The target is the PIK helical domain of the phosphatidylinositol 4-kinase PIK1a from Candida albicans. The site spans helices and loops in three stretches, which offer a nanobody several acidic side chains and two aromatic rings.

Target sequence: MPVAPHELRDTIKSRDLGLFQCIDLLKQHNDNIGVHHQLVQKLYSYSYDELEFFIPQFIQLLVNFETDSMALEDFLLHYCNQFPHFSLIVFWYLQAFLFELRNEPKSYSFQTVRKFINKL

Starting nanobody: EVQLVESGGGLVQAGGSLRLSCAASGFTFSSSRMGWYRQAPGKQRVVVASIERNSYAKYPDSVKGRFTISRDNAKNTVYLQMNSLKPEDTAVYYCAKIINTGFEAKHWGQGTQVTVSS

Structure prediction before any mutation:
């Protein structure tokens, strides 16, 4: 759902913005670095249990929704560094993507996965 | 506002070639994934080529080896070179800005008709 820039800022700050809606906005605004950064900052406000449940969607965002923003990678590294279980799940999904994309080494998705695994 | 304007369609005999162009504006073209889609009468619109910002291209088997997508970031233009055309390639061809690797498209042009006669 597209919104005006002012309305988007208010939506991001709302206590009623759920994690699923935040992820959906990240998909919609993947090509806007400033908006992407603001949305990722909101992700830190959700509970660990919610974030762990949505790891597959975070990996989908990282791998399949191109962005020039480093914010999502930094967010994932933050939680991977603090929570071994989070890191294990993330690593498992990234290995599956490497295998799936093994014949497309020049693709954005393959290069993104390879680069991010090296940072873990 | 995103604008995509296709051109270069027409009537061509089977075995012939055609080059489609798509002029893009209203977004950062050089960082965008672009695609060509086609829609035959009574059928769903389907992707026939996609190209990433780094010019990595993908094609379905039905056109692989015959169709080539390319881009010129200086001109904000994406091209589709169609060789060895067959009557089953007859369709309206659309240029699109693709938002993810699943080929979801957010913006479309008006399309250009390609008709391949026997």
């Amino acid at each position: 759902m597209p919104v005006a820039p002012h309305e988007l800022r208010d939506t991001i700050k709302s206590r009623d913005l759920g994690l699923f809606q935040c992820i959906d906005l990240l998909k919609q605004h993947n090509d806007n670095i400033g908006v992407h950064h603001q949305l990722v900052q909101k992700l830190y406000s959700y509970s660990y249990d919610e974030l762990e449940f949505f790891i597959p969607q975070f990996i989908q965002l990282l791998v399949n929704f191109e962005t020039d923003s480093m914010a999502l990678e930094d967010f994932l590294l933050h939680y991977c560094n603090q929570f071994p279980h989070f890191s294990l799940i993330v690593f498992w999904y990234l290995q599956a993507f490497l295998f799936e994309l093994r014949n497309e080494p020049k693709s954005y998705s393959f290069q993104t996965v390879r680069k991010f695994i090296n940072k873990l | 506002e995103v604008q995509l304007v296709e051109s270069g369609g027409g009537l061509v005999q089977a075995g012939g070639s055609l080059r489609l162009s798509c002029a893009a504006s209203g977004f950062t073209f050089s960082s965008s994934r672009m695609g060509w889609y086609r829609q035959a009468p009574g059928k769903q619109r389907v992707v026939v080529a996609s190209i990433e910002r780094n010019s990595y291209a993908k094609y379905p088997d039905s056109v692989k080896g015959r169709f080539t997508i390319s881009r010129d970031n200086a001109k904000n233009t994406v091209y589709l070179q169609m060789n060895s055309l067959k009557p089953e390639d007859t369709a309206v061809y659309y240029c699109a800005k693709i938002i993810n690797t699943g080929f979801e498209a957010k913006h479309w042009g008006q399309g250009t008709q390609v008709t391949v006669s026997s």

All structures and binding outcomes here come from computational prediction, not measurement. Numbering is sequential along each chain, without an antibody scheme. Each mutant is built from and compared with the baseline, the best design so far.

Problem: What does I99Q in CDR3 do to the starting design?

Solution: Predicted affinity is far lower. Ile99 only grazes the target's Asn30, Asn64 and Phe65, and the mutant cannot be placed reliably, so contacts do not explain the drop.

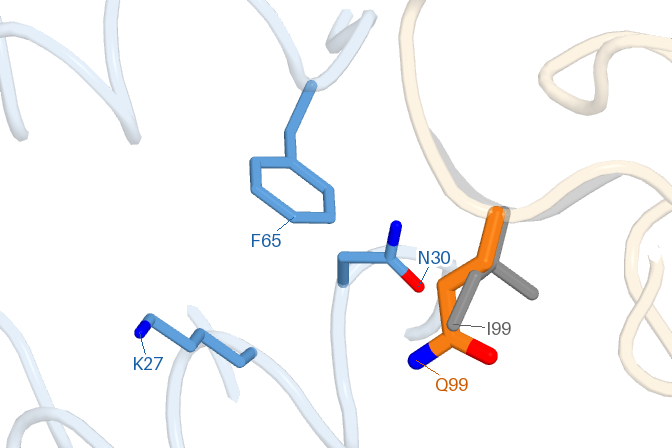
I99Q near target Lys27, Asn30 and Phe65, with the old side chain gray, the new one orange and target residues blue. In every panel, a dashed line is a polar contact in that particular model; the text follows the consensus of the predictions, so the two can differ.

Problem: How does G102F in CDR3 fare?

Solution: It far outperforms the baseline in silico. Glycine makes no lasting contact, whereas phenylalanine rests against the target's Asn64 and Phe65, probably anchoring the loop by burying surface. G102F is kept.

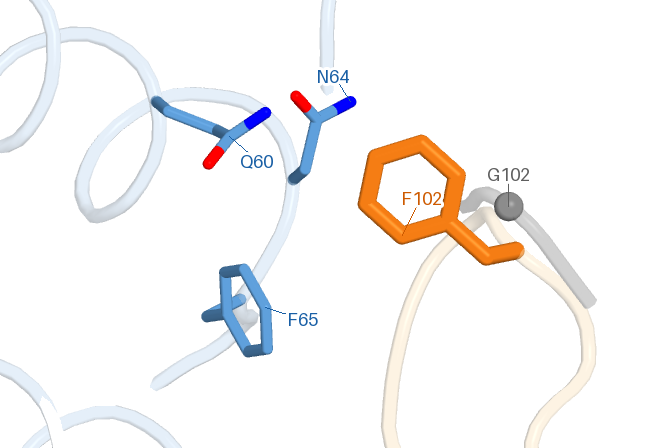
G102F beside target Gln60, Asn64 and Phe65.

Problem: What follows from Y56Q in CDR2?

Solution: The mutant underperforms badly in silico. Tyr56 lies against the target's Lys106 and Ser107, and glutamine yields no dependable pose. The broad ring may supply packing that a flexible amide cannot.

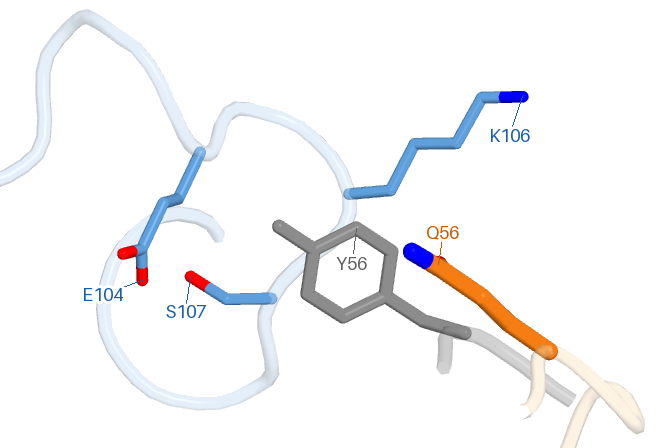
Y56Q with target Glu104, Lys106 and Ser107.

Problem: What if CDR2 takes E52T and R53Y together?

Solution: Predicted affinity falls sharply, and the binding mode becomes uncertain. In the baseline, Glu52 hydrogen-bonds to the backbone of target Tyr108, and Arg53 forms a salt bridge with target Asp68. Losing either could be responsible.

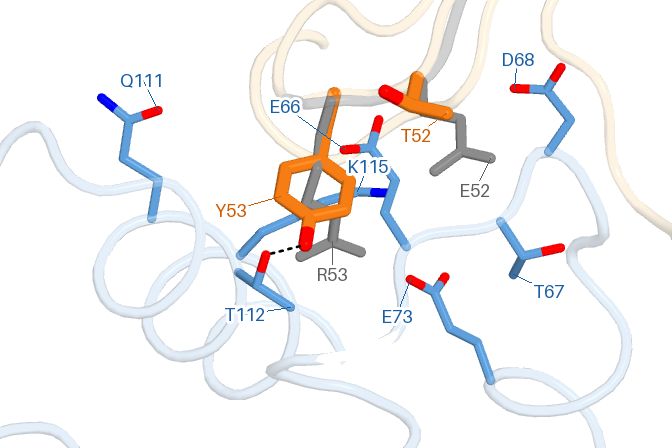
E52T and R53Y, with the old binder overlaid on the new pose, near target Glu66, Asp68 and Gln111.

Problem: How does S31R in CDR1 combine with N100V in CDR3?

Solution: The pair has much lower predicted affinity. Ser31 only brushes target Asp68, while Asn100 sits against target Phe65. The mutant has no trustworthy pose, and neither mutation can be blamed alone.

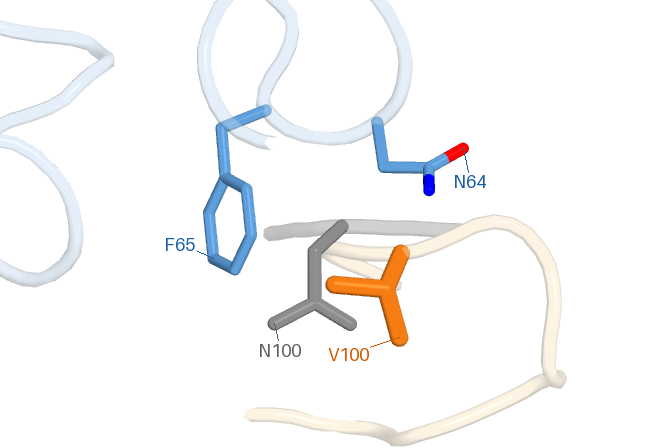
N100V beside target Asn64 and Phe65.

Problem: What about S31N by itself?

Solution: Predicted affinity is about the same, so the baseline stays. Like serine, asparagine is small and polar and scarcely reaches target Asp68.

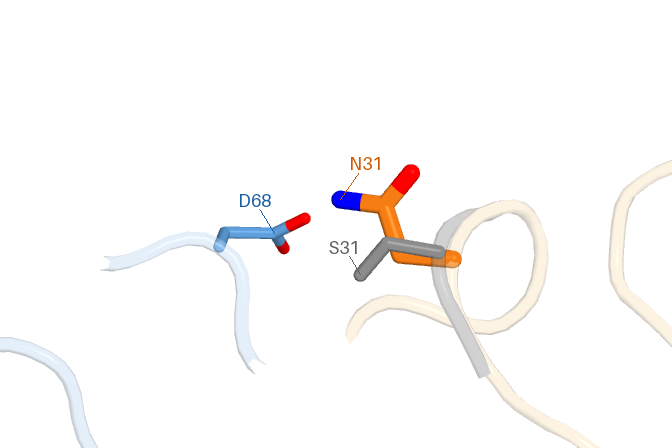
S31N near target Asp68.

Problem: What is the effect of R53H in CDR2?

Solution: It underperforms in silico. Histidine, shorter and mostly neutral, gives up the salt bridge to target Asp68. Binder Glu52 also stops packing against target Tyr108, and binder Lys97 loses its salt bridge to target Asp31, suggesting that arginine steadies the wider interface.

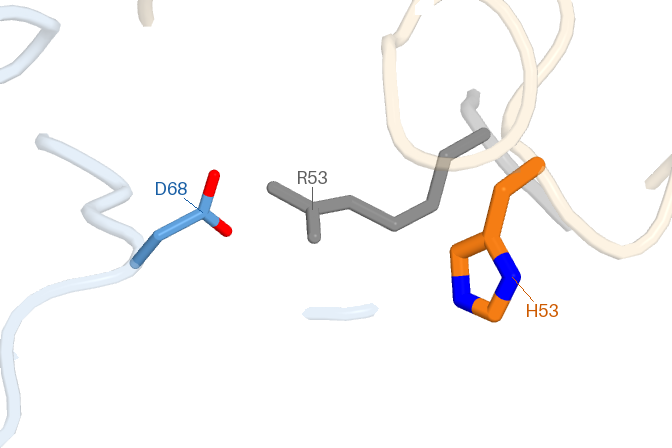
R53H near target Asp68.

Problem: How does N54Y in CDR2 compare?

Solution: It ties with the baseline in silico and is not kept. A hydrogen bond to the backbone of target Lys106 gives way to packing against target Tyr108 and Gln111, and binder Arg53 now meets Tyr108 too. Gains and losses seem to cancel.

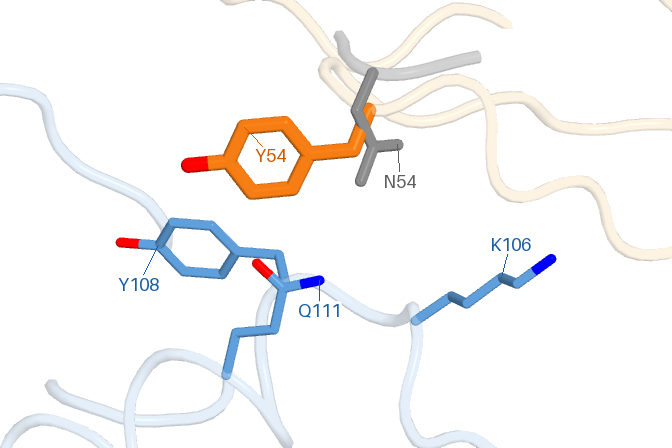
N54Y among target Lys106, Tyr108 and Gln111.

Problem: What do F102M and K106N do in the binder's CDR3?

Solution: Predicted affinity hardly moves, and the baseline stands. Methionine keeps the packing against target Phe65 but not Asn64. The binder's Lys106 had a salt bridge to target Asp31 and a hydrogen bond to the backbone of target Gln28; asparagine just hydrogen-bonds to Asp31. New packing of binder Arg33 against target Glu66 may compensate.

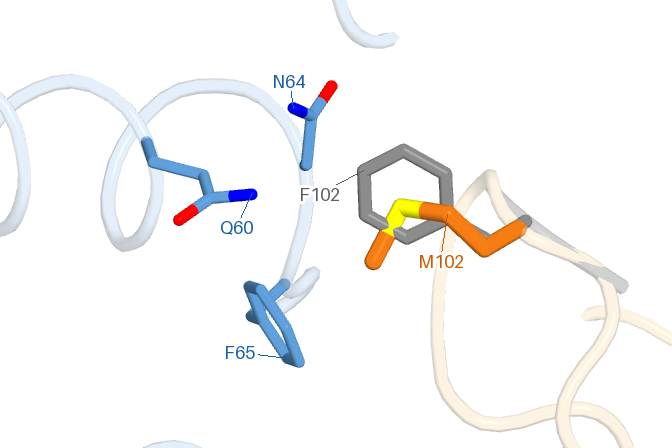
F102M with target Gln60, Asn64 and Phe65.

Problem: What does I99Q do with Phe102 in place?

Solution: Predicted affinity is now higher, and I99Q joins the baseline. Residue 99 keeps its backbone hydrogen bond to target Asn30, while the amide adds hydrogen bonds to Asn30 and the backbone of target Gln28. Only G102F separates this mutant from the first, so Phe102 plausibly holds the loop where glutamine can reach its partners.

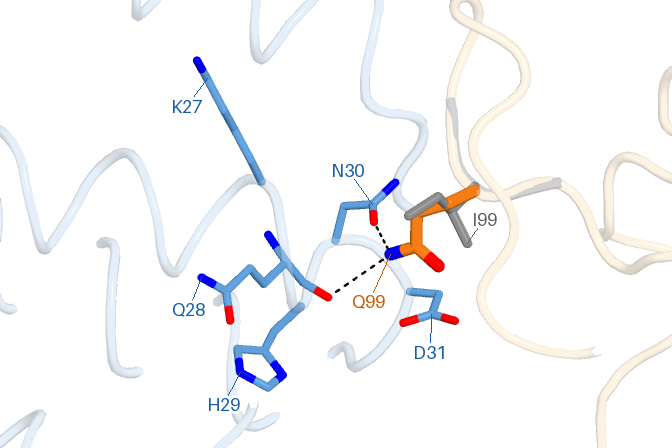
I99Q beside the target stretch from Lys27 to Asp31.

Problem: What comes of pairing E52T with N54W in CDR2?

Solution: The mutant severely underperforms in silico. Glu52 and Asn54 hydrogen-bond to the target backbone at Tyr108 and Lys106 respectively, and replacing both leaves no credible pose. Both pairs containing E52T fare badly, which casts suspicion on threonine without isolating it.

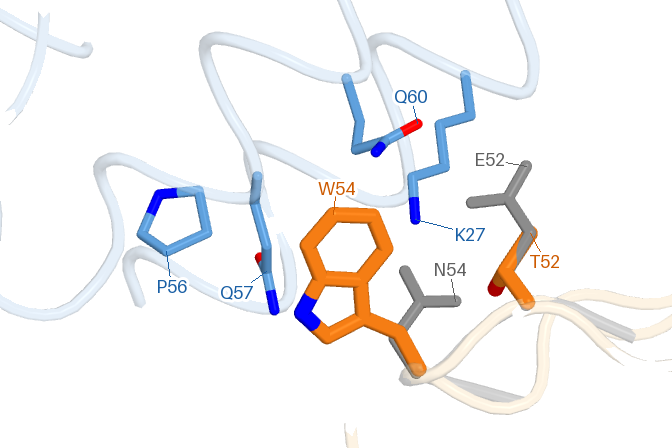
E52T and N54W, with the old binder overlaid on the new pose, near target Lys27, Pro56, Gln57 and Gln60.

Problem: How do E52D in CDR2 and T101V in CDR3 fare together?

Solution: Predicted affinity is slightly higher, and both are carried forward. Asp52 keeps its hold on target Tyr108 but no longer packs against Ser107. Val101 loses threonine's side-chain hydrogen bond to target Asn64 while retaining the packing and backbone pairing. Binder Ser31 gains a hydrogen bond to target Asp68, and binder Arg53 and Asn54 settle against Tyr108. The shorter acid may let CDR2 fit more closely, but the credit cannot be divided.

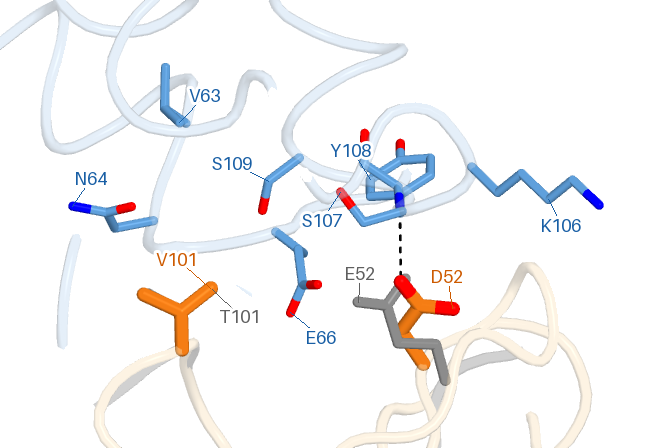
E52D and T101V with target Asn64, Glu66, Ser107 and Tyr108.

Problem: What happens with F102H and F103N in CDR3?

Solution: The pair narrowly outperforms the baseline in silico and replaces it. His102 merely skims the target's Gln60 and Asn64, giving up phenylalanine's packing, and residue 103 has no lasting target contact before or after. The contacts do not account for the gain.

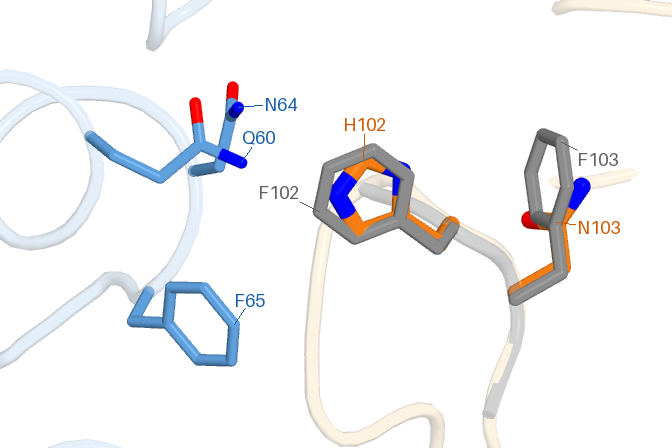
F102H and F103N near target Gln60, Asn64 and Phe65.

Problem: What does D52M do in CDR2?

Solution: Predicted affinity drops steeply, with no reliable pose. Asp52 nestles against target Tyr108 and hydrogen-bonds to its backbone, a role that the longer, nonpolar methionine probably cannot fill.

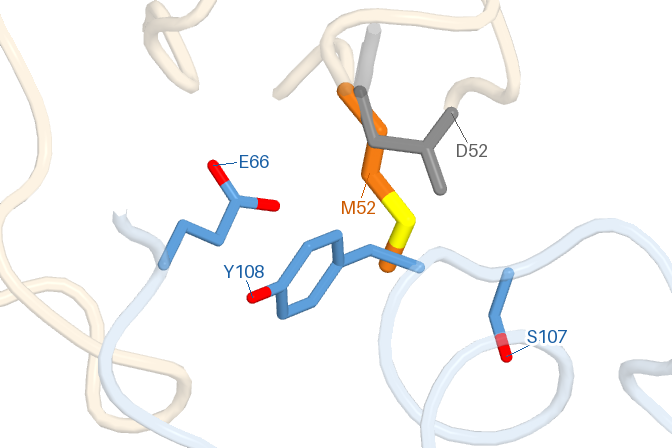
D52M with target Glu66, Ser107 and Tyr108.

Problem: How does the reversal H102F compare?

Solution: It outperforms the baseline in silico and is kept. Phenylalanine again lies against the target's Asn64 and Phe65. This design differs from the baseline that preceded F102H only by F103N, so that mutation appears helpful in itself, perhaps through loop shape.

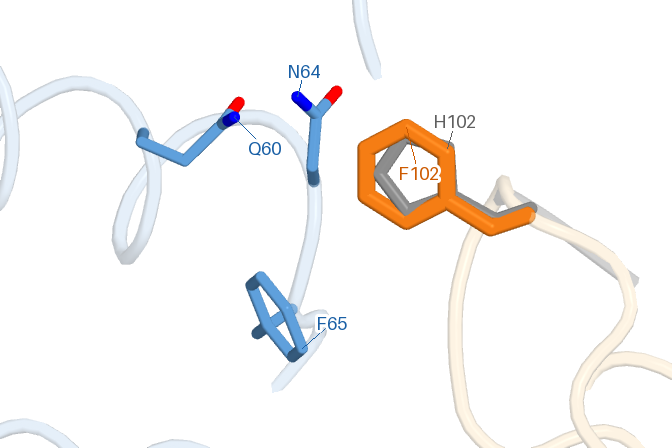
H102F beside target Gln60, Asn64 and Phe65.

Problem: What if F102Y adds a hydroxyl to that ring?

Solution: Predicted affinity is essentially unchanged, and Phe102 stays. Tyrosine preserves the packing and hydrogen-bonds to the target's Gln60 and Asn64. Binder Arg53 and Gln99 also gain hydrogen bonds, to target Tyr108 and Asp31 respectively. These bonds may only repay the cost of stripping water from polar groups.

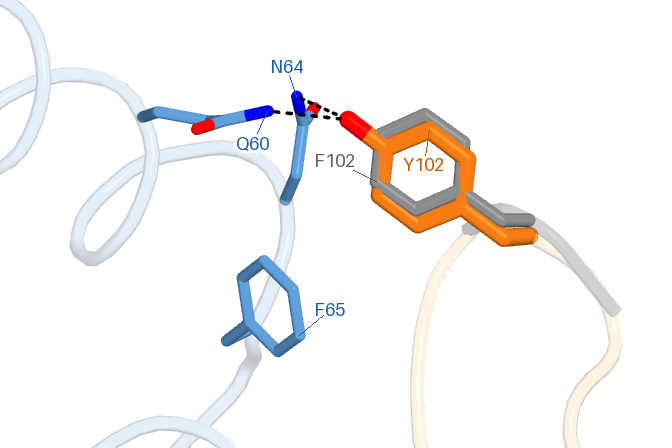
F102Y beside target Gln60, Asn64 and Phe65.

Problem: What is the result of R33N in CDR1?

Solution: It underperforms by a wide margin in silico. The salt bridge to target Glu66 becomes a hydrogen bond, while contacts shift at the binder's Asp52, Gln99 and Lys106. Binder Lys106 gains a salt bridge to target Asp31, but this apparently cannot replace the charge pairing at Glu66.

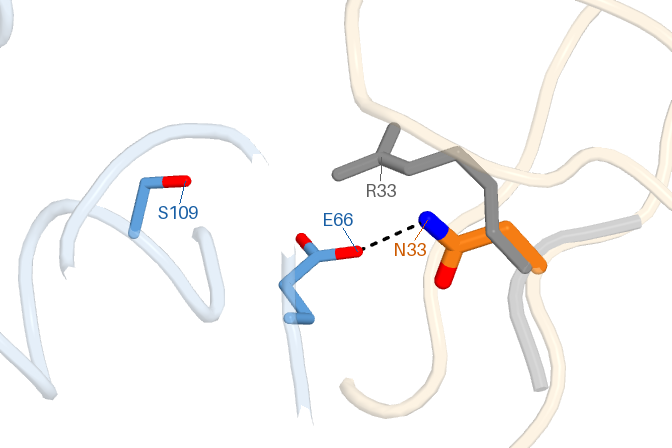
R33N with target Glu66 and Ser109.

The best design overall carries E52D, I99Q, T101V, G102F and F103N. Its predicted affinity is far higher than that of the starting nanobody, and its interface is modelled with confidence.

Final sequence: EVQLVESGGGLVQAGGSLRLSCAASGFTFSSSRMGWYRQAPGKQRVVVASIDRNSYAKYPDSVKGRFTISRDNAKNTVYLQMNSLKPEDTAVYYCAKIQNVFNEAKHWGQGTQVTVSS

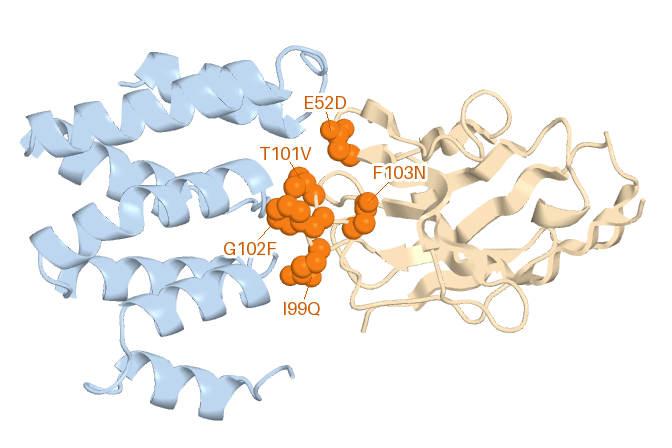
The final complex, with the target pale blue, the binder pale orange and side chains that differ from the start as orange spheres.

The predictions favor a binder that meets this target's acids with positive charges. Arg33 pairs with target Glu66 and Arg53 with target Asp68, and the single replacement tried at each lowers predicted affinity. Binder Lys58 and Lys97 pair with target Glu104 and Asp31, though neither is tested by mutation.

They also favor aromatic packing, from Tyr56 against the target's Lys106 and Ser107 and from Phe102 against its Asn64 and Phe65. Tyrosine serves about equally at 102, as does methionine alongside K106N. Binder Asn100 and Val101 cover the same patch, with asparagine preferred to phenylalanine at the noncontacting position 103. The target's exposed backbone is best met by an acid at binder position 52 and, once Phe102 is present, glutamine at 99. Positions 31 and 54 tolerate asparagine and tyrosine respectively.

The predictions argue against removing either arginine's charge, and against glutamine at 56, methionine at 52, and glycine or histidine at 102. E52T with R53Y or N54W, and S31R with N100V, are disfavored as pairs. Extra hydrogen bonds alone do not guarantee higher predicted affinity.